Q: A lone cysteine sits on a strand of the target, a DUF2188 domain-containing protein from Paracoccus. How does this antibody Fv meet the surface around it?

Target: MADKDRELIIEVCASGTEPAEWLVSGPKYEGEEITGGDVIRSTREAAIDEARHRATWVKKQPVRIEVAAGDGHDAEEWVEDTASS

Starting Fv: VH: QVQLVQSGGEVKKPGASVKVSCKASGYLKKVSFISWVRQAPGQGLEWMGWINVYFGTTKYAQKVQGRVSMTIDTHTSTANMELRSLRSDDTAVYYCAKWSNRSPRTSKRKGMDVWGQGTTVTVSS VL: DVVMTQSPLSLPVTLGQPASISCRSSQSVLNDKGNNYLSWFQQRPGQSPRRLIYKASNRDSGVPDRFSGSGSGTDFTLKISRVEAEDVGVYYCMQSLQTPHTFGGGTKVEIK

Here is the predicted structure of the unmutated complex.
Amino acid sequence: MADKDRELIIEVCASGTEPAEWLVSGPKYEGEEITGGDVIRSTREAAIDEARHRATWVKKQPVRIEVAAGDGHDAEEWVEDTASS
Amino acid sequence: QVQLVQSGGEVKKPGASVKVSCKASGYLKKVSFISWVRQAPGQGLEWMGWINVYFGTTKYAQKVQGRVSMTIDTHTSTANMELRSLRSDDTAVYYCAKWSNRSPRTSKRKGMDVWGQGTTVTVSS
Amino acid sequence: DVVMTQSPLSLPVTLGQPASISCRSSQSVLNDKGNNYLSWFQQRPGQSPRRLIYKASNRDSGVPDRFSGSGSGTDFTLKISRVEAEDVGVYYCMQSLQTPHTFGGGTKVEIK
Repeated sequence: MADKDRELIIEVCASGTEPAEWLVSGPKYEGEEITGGDVIRSTREAAIDEARHRATWVKKQPVRIEVAAGDGHDAEEWVEDTASS
Repeated sequence: QVQLVQSGGEVKKPGASVKVSCKASGYLKKVSFISWVRQAPGQGLEWMGWINVYFGTTKYAQKVQGRVSMTIDTHTSTANMELRSLRSDDTAVYYCAKWSNRSPRTSKRKGMDVWGQGTTVTVSS
Repeated sequence: DVVMTQSPLSLPVTLGQPASISCRSSQSVLNDKGNNYLSWFQQRPGQSPRRLIYKASNRDSGVPDRFSGSGSGTDFTLKISRVEAEDVGVYYCMQSLQTPHTFGGGTKVEIK
């Protein structure tokens, strides 16, 4: 039975290496298999731009972006407003 | 909901190696880290290191650096921790764990953690 | 490494009374975004640890509201407003601002 509180997310994850690699994955419901292709970007900024671009793929639904810097700290997160795009 | 199930306990001699497995039932987010924490008898918790699920990138505590290897097999959703050159002071319960933090301002759900049941490793002559 | 110091080491408490556990870090665990990377764990006898509090003051799912966390920077407190029998165990603080993540030495809570 689906969790009614499931959130649509895009995951951004740093490799923690030099040079850094930044995974962008989603949008997807939390706990589901990937519904979009994964891509790699070379910088945090480029990965966040890609994540924001992908958030526009979803109409009339907020999308949460989670960003993990690859150093074991908690992911940063926010809700991307797609209604103005 | 993810569950973490660990391999069974082991008795080892000094100088041997041990591999503790931690199988995830359910989906692991790519941003997730699997942490390894141990606890010697009658003592507190000690962080050993972590591994990122997608990249396989690791960080180890200095005390075990050079003797530990952490890997993840994405085909079987299993994290492994190998500790080599065992000494008697490596006798402990070894846990794998996953933590998820959520801000009430940015998420409908509270945070949660998941721990394996623990694996007892006894190193004795 | 960030050293985490807990007090007291042993805390005998009377059922129904409040309890308070202190944790001090050798370095600030507050990041530049205002988050304190400080967690509290409970370990009941014979069980795996369980996280109670993350980011200093946020309760995990399923944690009773008698548990509360407070503090910032280097000084943190876990409070139990009314101790119940199932609260017996060892409580650990942990910082996760930097690696290695480090735990306090633990505070054993027992009913007197």

A: Heavy-chain V31 and F55 rest against that cysteine, target C13, while basic side chains on the heavy-chain loops pair with acidic target residues. Numbering is sequential along each chain. The structures and binding effects here are all a model's estimates, and none is measured.

Q: Does binding survive the first step, heavy-chain Y54I with R102K, intact?

A: No, it is predicted to weaken sharply. Y54 lies against target L23, and R102 forms salt bridges with target E7, E30 and E66. The variant cannot be placed reliably, and neither substitution can be singled out. The starting design remains the current lead.

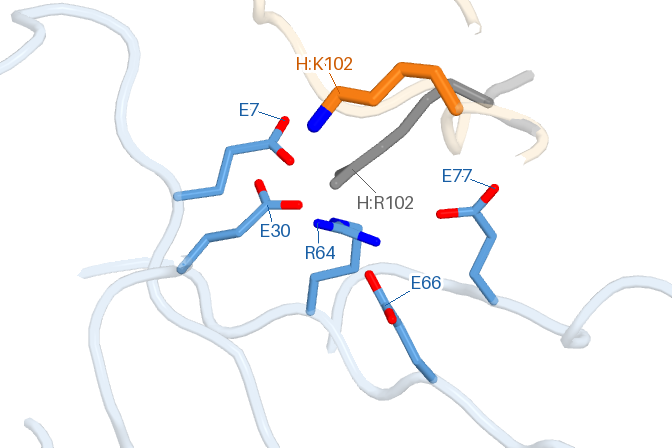
Heavy-chain R102K, laid onto the earlier pose near target E7, E30 and E66, with the old side chain gray, the new orange and target residues blue. Dashes in these pictures mark polar contacts in a single prediction; the text goes by what most predictions agree on, which may be fewer bonds.

Q: Should heavy-chain F55T be considered a gain-of-binding variant?

A: No, it loses much of its predicted binding. F55, in CDR-H2, covers target C13, A14, S15, E21, L23 and I40. Threonine is probably too small for that patch, though the variant's placement is uncertain.

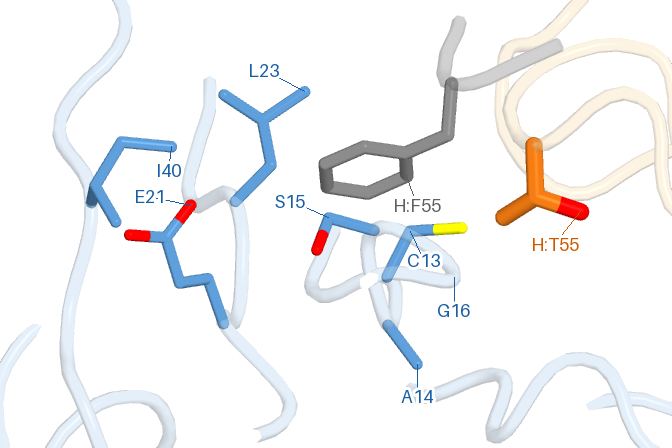
Heavy-chain F55T beside target C13, L23 and I40.

Q: I'm worried heavy-chain V31R with F33Y might wreck binding. Should I be?

A: No, the pair is expected to enhance it. In CDR-H1, R31 keeps valine's backbone hydrogen bond to target E11 and adds a salt bridge to target E66. Y33 still lies along target G70 and G72 and now reaches H73. Charge pairing and wider coverage may both help, and the pair enters the current lead.

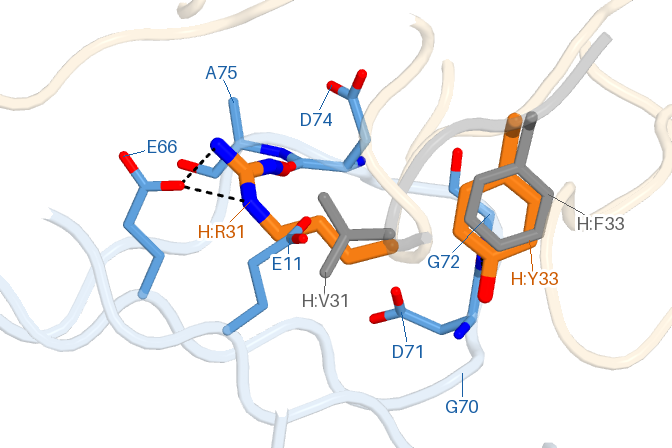
Heavy-chain V31R and F33Y with target E11, E66, G70 and G72.

Q: Can the heavy-chain N52Q variant out-bind the current lead?

A: Yes, by prediction it can. Asparagine grazes target C13, and the longer glutamine brushes A14 too, while heavy-chain R31 shifts its packing from target A68 to E11. These small changes hardly explain the gain. N52Q is carried forward.

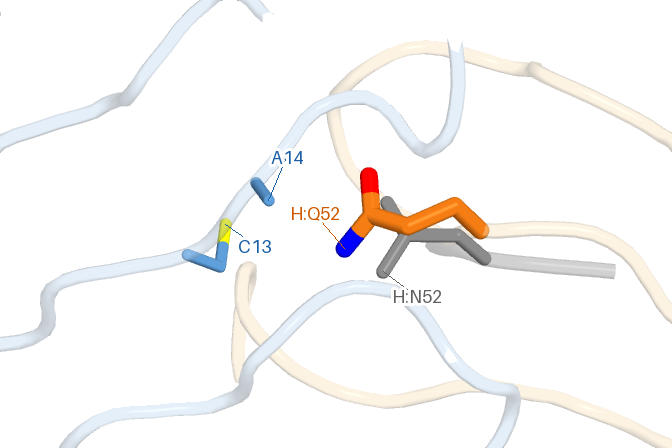
Heavy-chain N52Q beside target C13 and A14.

Q: Imagine the current lead with only heavy-chain Y27R added. How does its affinity compare?

A: Predicted affinity is lower. Arginine gains a salt bridge to target E33 but gives up tyrosine's hydrogen bond to target K28 and contact with G31. Heavy-chain K30 also loses its backbone hydrogen bond to target E11. The new charge pair apparently fails to compensate.

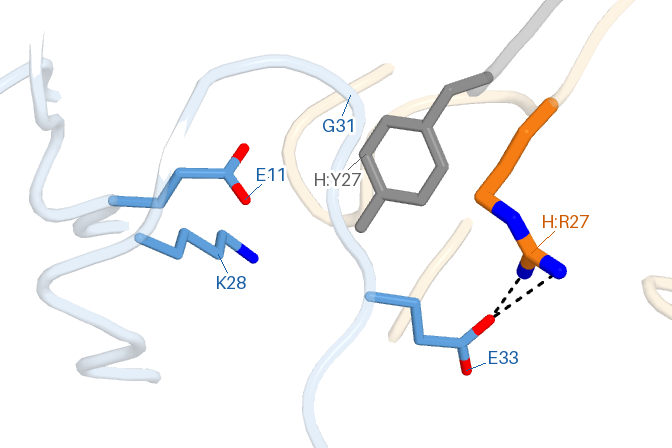
Heavy-chain Y27R with target K28, G31 and E33.

Q: Does binding survive heavy-chain F55Y intact?

A: No, modelled binding weakens greatly. Tyrosine keeps target A14, S15 and L23 but loses C13, E21 and I40. The patch seems to have little tolerance for an added hydroxyl, even on the same ring.

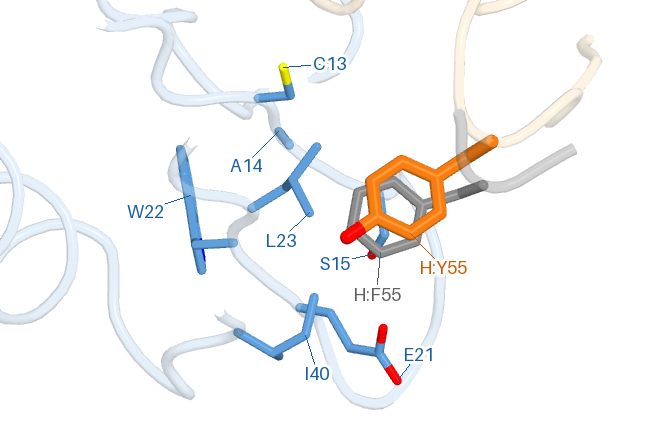
Heavy-chain F55Y with target C13, E21, L23 and I40.

Q: Does heavy-chain N101Q with S107N count as a gain of binding?

A: No, the prediction is neutral. In CDR-H3, position 101 trades its hydrogen bond and packing with target H73 for contact with A75. Position 107 has no lasting contact either way. Neither substitution is kept.

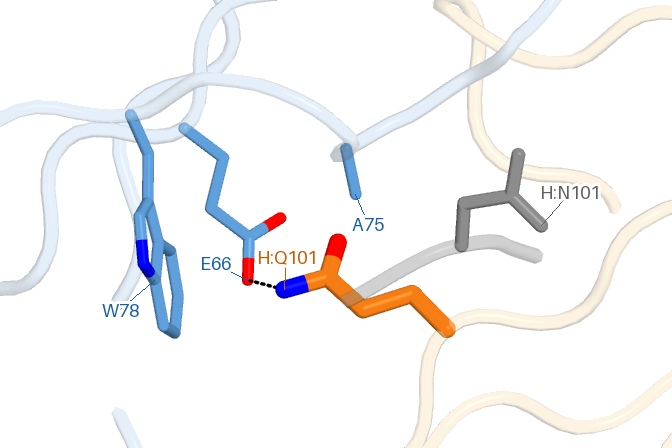
Heavy-chain N101Q near target A75 and W78, with the old binder laid onto the new pose.

Q: Should I worry that heavy-chain S107D with light-chain Y37E might wreck binding?

A: No, predicted binding seems unaffected. D107 gains a salt bridge to target R64 and contact with V79, while E37 loses tyrosine's contact with target H73 and sits near the similarly charged D74. The effects may cancel, and the current lead stands.

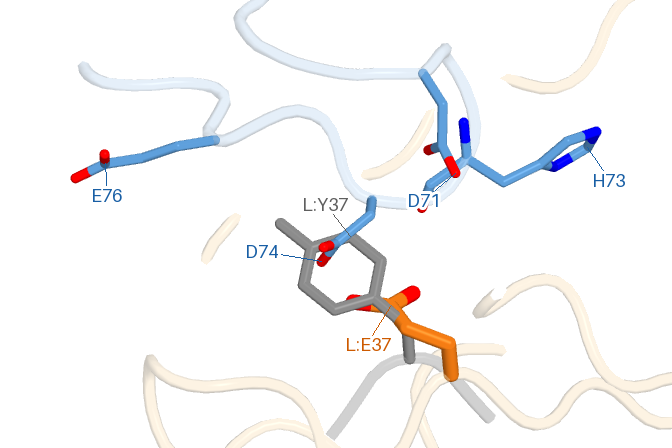
Light-chain Y37E beside target H73 and D74.

Q: Can heavy-chain Y27F with Q52P out-bind the current lead?

A: No, it is predicted to fall short. Phenylalanine still meets target G31 and E33 but lacks the hydroxyl to bond with K28. Proline loses glutamine's light touch on target C13 and A14. Either could matter, though the lost K28 bond echoes Y27R.

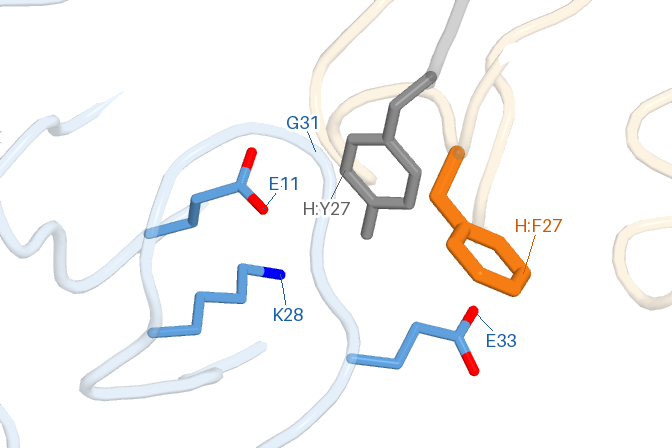
Heavy-chain Y27F with target K28, G31 and E33.

Q: Suppose the next step changes only heavy-chain F55V and R102M. How does affinity compare?

A: Computed affinity is far lower, with no dependable placement on the target. In the current lead, R102 merely sits near the like charge of target R64. Losing the F55 ring is the likelier cause, given the earlier substitutions there, but this step does not isolate it.

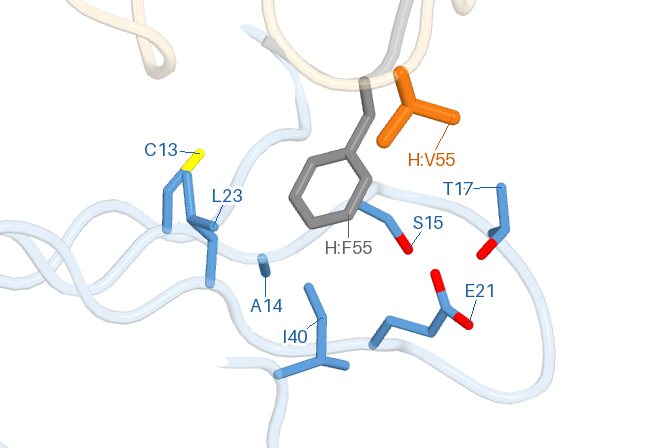
Heavy-chain F55V near target C13, L23 and I40.

Q: Does binding survive light-chain K55Y intact?

A: Yes, it is predicted to hold. This CDR-L2 lysine has no consistent partner in the current lead, and tyrosine only skims target A75, so little seems at stake. Lysine stays.

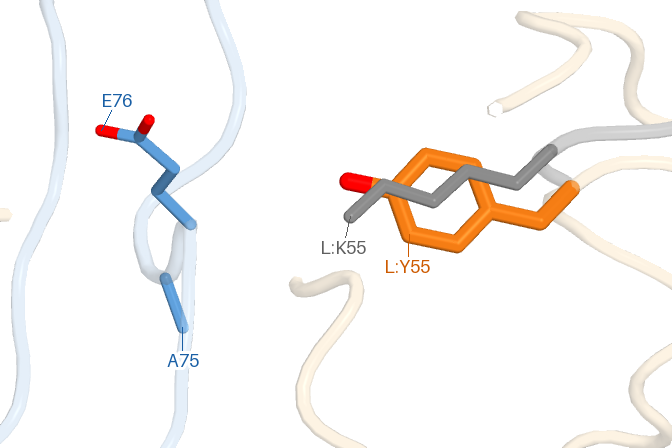
Light-chain K55Y near target A75 and E76.

Q: Should heavy-chain Y54R be considered a gain-of-binding variant?

A: No, the predicted loss is large. Both side chains touch target L23, but elsewhere heavy-chain K29 loses its salt bridge to target E30, and heavy-chain Y27 and R31 lose some packing. Tyrosine may help seat the neighbouring loop.

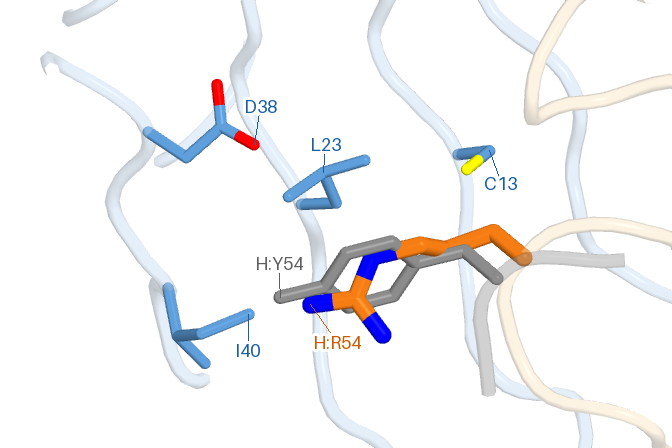
Heavy-chain Y54R with target L23, D38 and I40.

Q: I'm worried heavy-chain K30V might wreck binding. Should I be?

A: Yes, binding is predicted to worsen. Valine keeps contact with target L23 and removes a like charge near K28, but loses the salt bridge to target D38 and the backbone hydrogen bond to E11. Lysine's reach and charge appear worth the nearby repulsion.

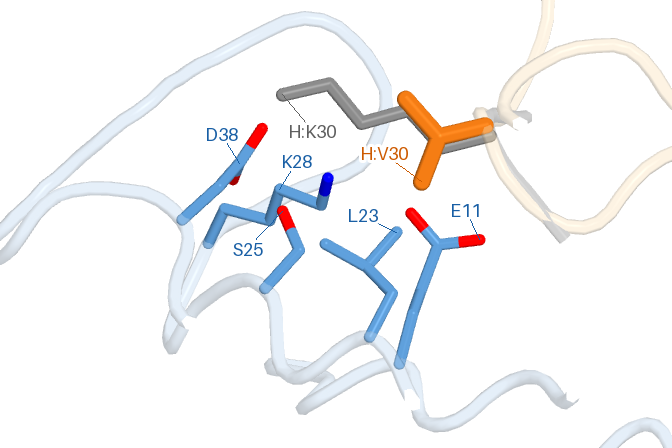
Heavy-chain K30V with target E11, L23, K28 and D38.

Q: Can heavy-chain S35V with R109K out-bind the current lead?

A: No, the prediction is a tie. Position 35 has no stable target contact before or after. K109 preserves arginine's salt bridge to target E30, adds another to E7 and avoids R64. That tidier pairing brings no evident benefit, and neither substitution is kept.

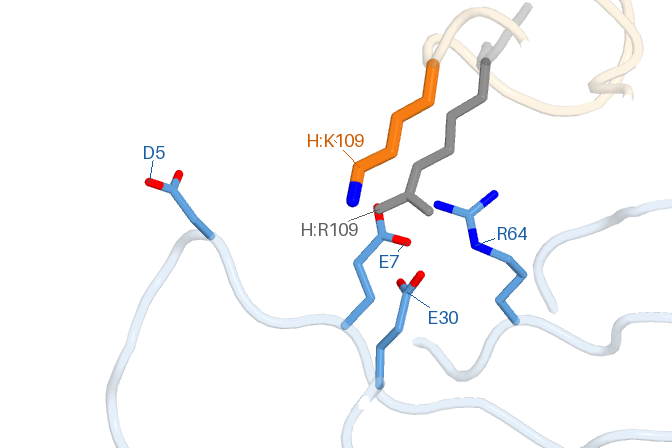
Heavy-chain R109K with target E7, E30 and R64.

Q: Imagine a version differing from the current lead only by heavy-chain F55S. How does its affinity compare?

A: Expected affinity is much lower. Of the patch under phenylalanine, serine retains only target S15. Heavy-chain Y54 moves onto target C13 and S15, apparently without replacing the missing ring, and heavy-chain K29 loses target E30.

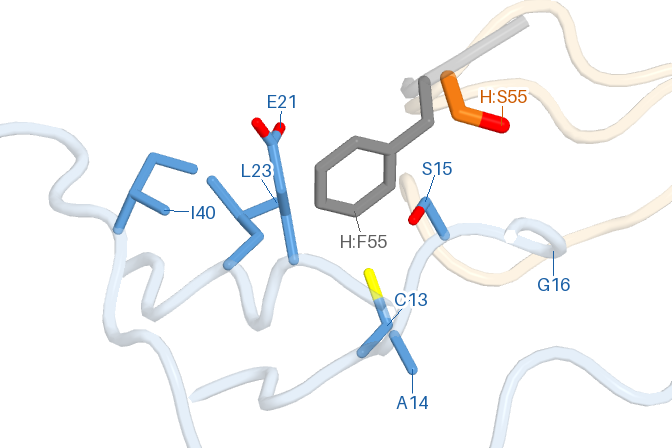
Heavy-chain F55S with target C13, S15 and L23.

Q: Does binding survive heavy-chain T106R intact?

A: Yes, computed binding is about the same. Threonine scarcely reaches target W78, whereas arginine lies against it. The extra contact seems to add little, so threonine stays.

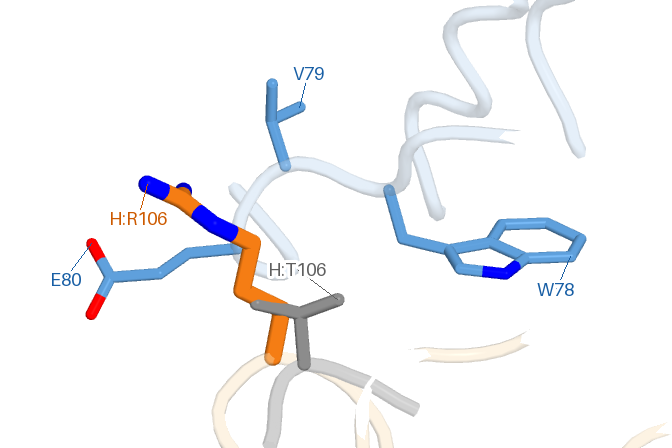
Heavy-chain T106R beside target W78, V79 and E80.

Q: Is heavy-chain F55H with light-chain Y37D a gain-of-binding variant?

A: No, predicted binding drops steeply. Histidine meets target S15 and T17, leaving the hydrophobic C13, L23 and I40, while D37 keeps only a trace of tyrosine's contact with target H73. The more polar ring plausibly suits its patch poorly, though both substitutions may contribute.

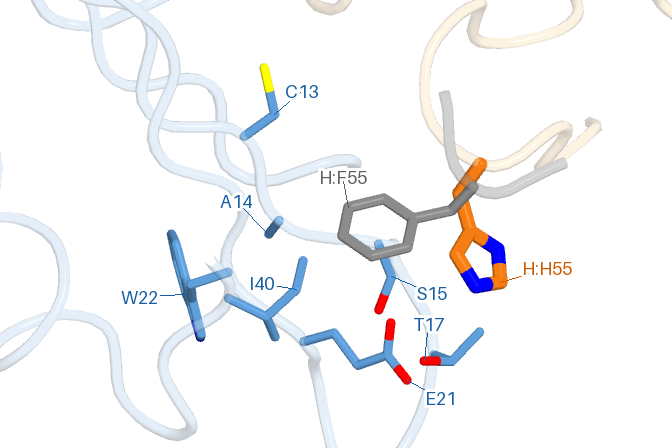
Heavy-chain F55H with target C13, S15, T17 and I40.

Q: Which design comes out best overall?

A: The one carrying heavy-chain V31R, F33Y and N52Q. It is predicted to bind far better than the start, with moderate confidence in its modelled interface.

Final Fv: VH: QVQLVQSGGEVKKPGASVKVSCKASGYLKKRSYISWVRQAPGQGLEWMGWIQVYFGTTKYAQKVQGRVSMTIDTHTSTANMELRSLRSDDTAVYYCAKWSNRSPRTSKRKGMDVWGQGTTVTVSS VL: DVVMTQSPLSLPVTLGQPASISCRSSQSVLNDKGNNYLSWFQQRPGQSPRRLIYKASNRDSGVPDRFSGSGSGTDFTLKISRVEAEDVGVYYCMQSLQTPHTFGGGTKVEIK

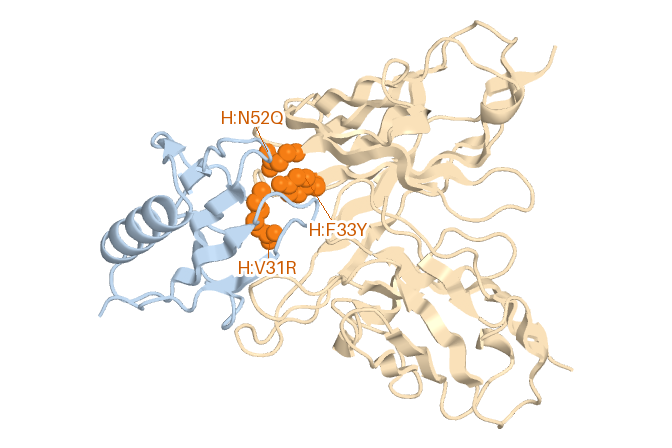
The final complex, with the target pale blue, the binder pale orange and side chains that differ from the start as orange spheres.

Q: What does this target want from a binder?

A: Above all, the predictions favor phenylalanine at heavy-chain 55, over target C13, L23 and I40, with tyrosine beside it at 54. In heavy-chain CDR-H1, they favor long basic side chains facing acids: K29 toward target E30 and E66, K30 toward target D38, and R31 toward target E66 and D74. R31 shares its credit with heavy-chain Y33, which lies along the target's G70 to H73 loop. They also favor tyrosine at heavy-chain 27, bonded to target K28, and glutamine at heavy-chain 52, for less clear reasons.

They argue against smaller or more polar residues at heavy-chain 55, arginine at heavy-chain 27 or 54, and valine at heavy-chain 30. New contacts from CDR-H3 or the light chain bring no clear predicted gain in these steps, so the fit of CDR-H1 and CDR-H2 comes first.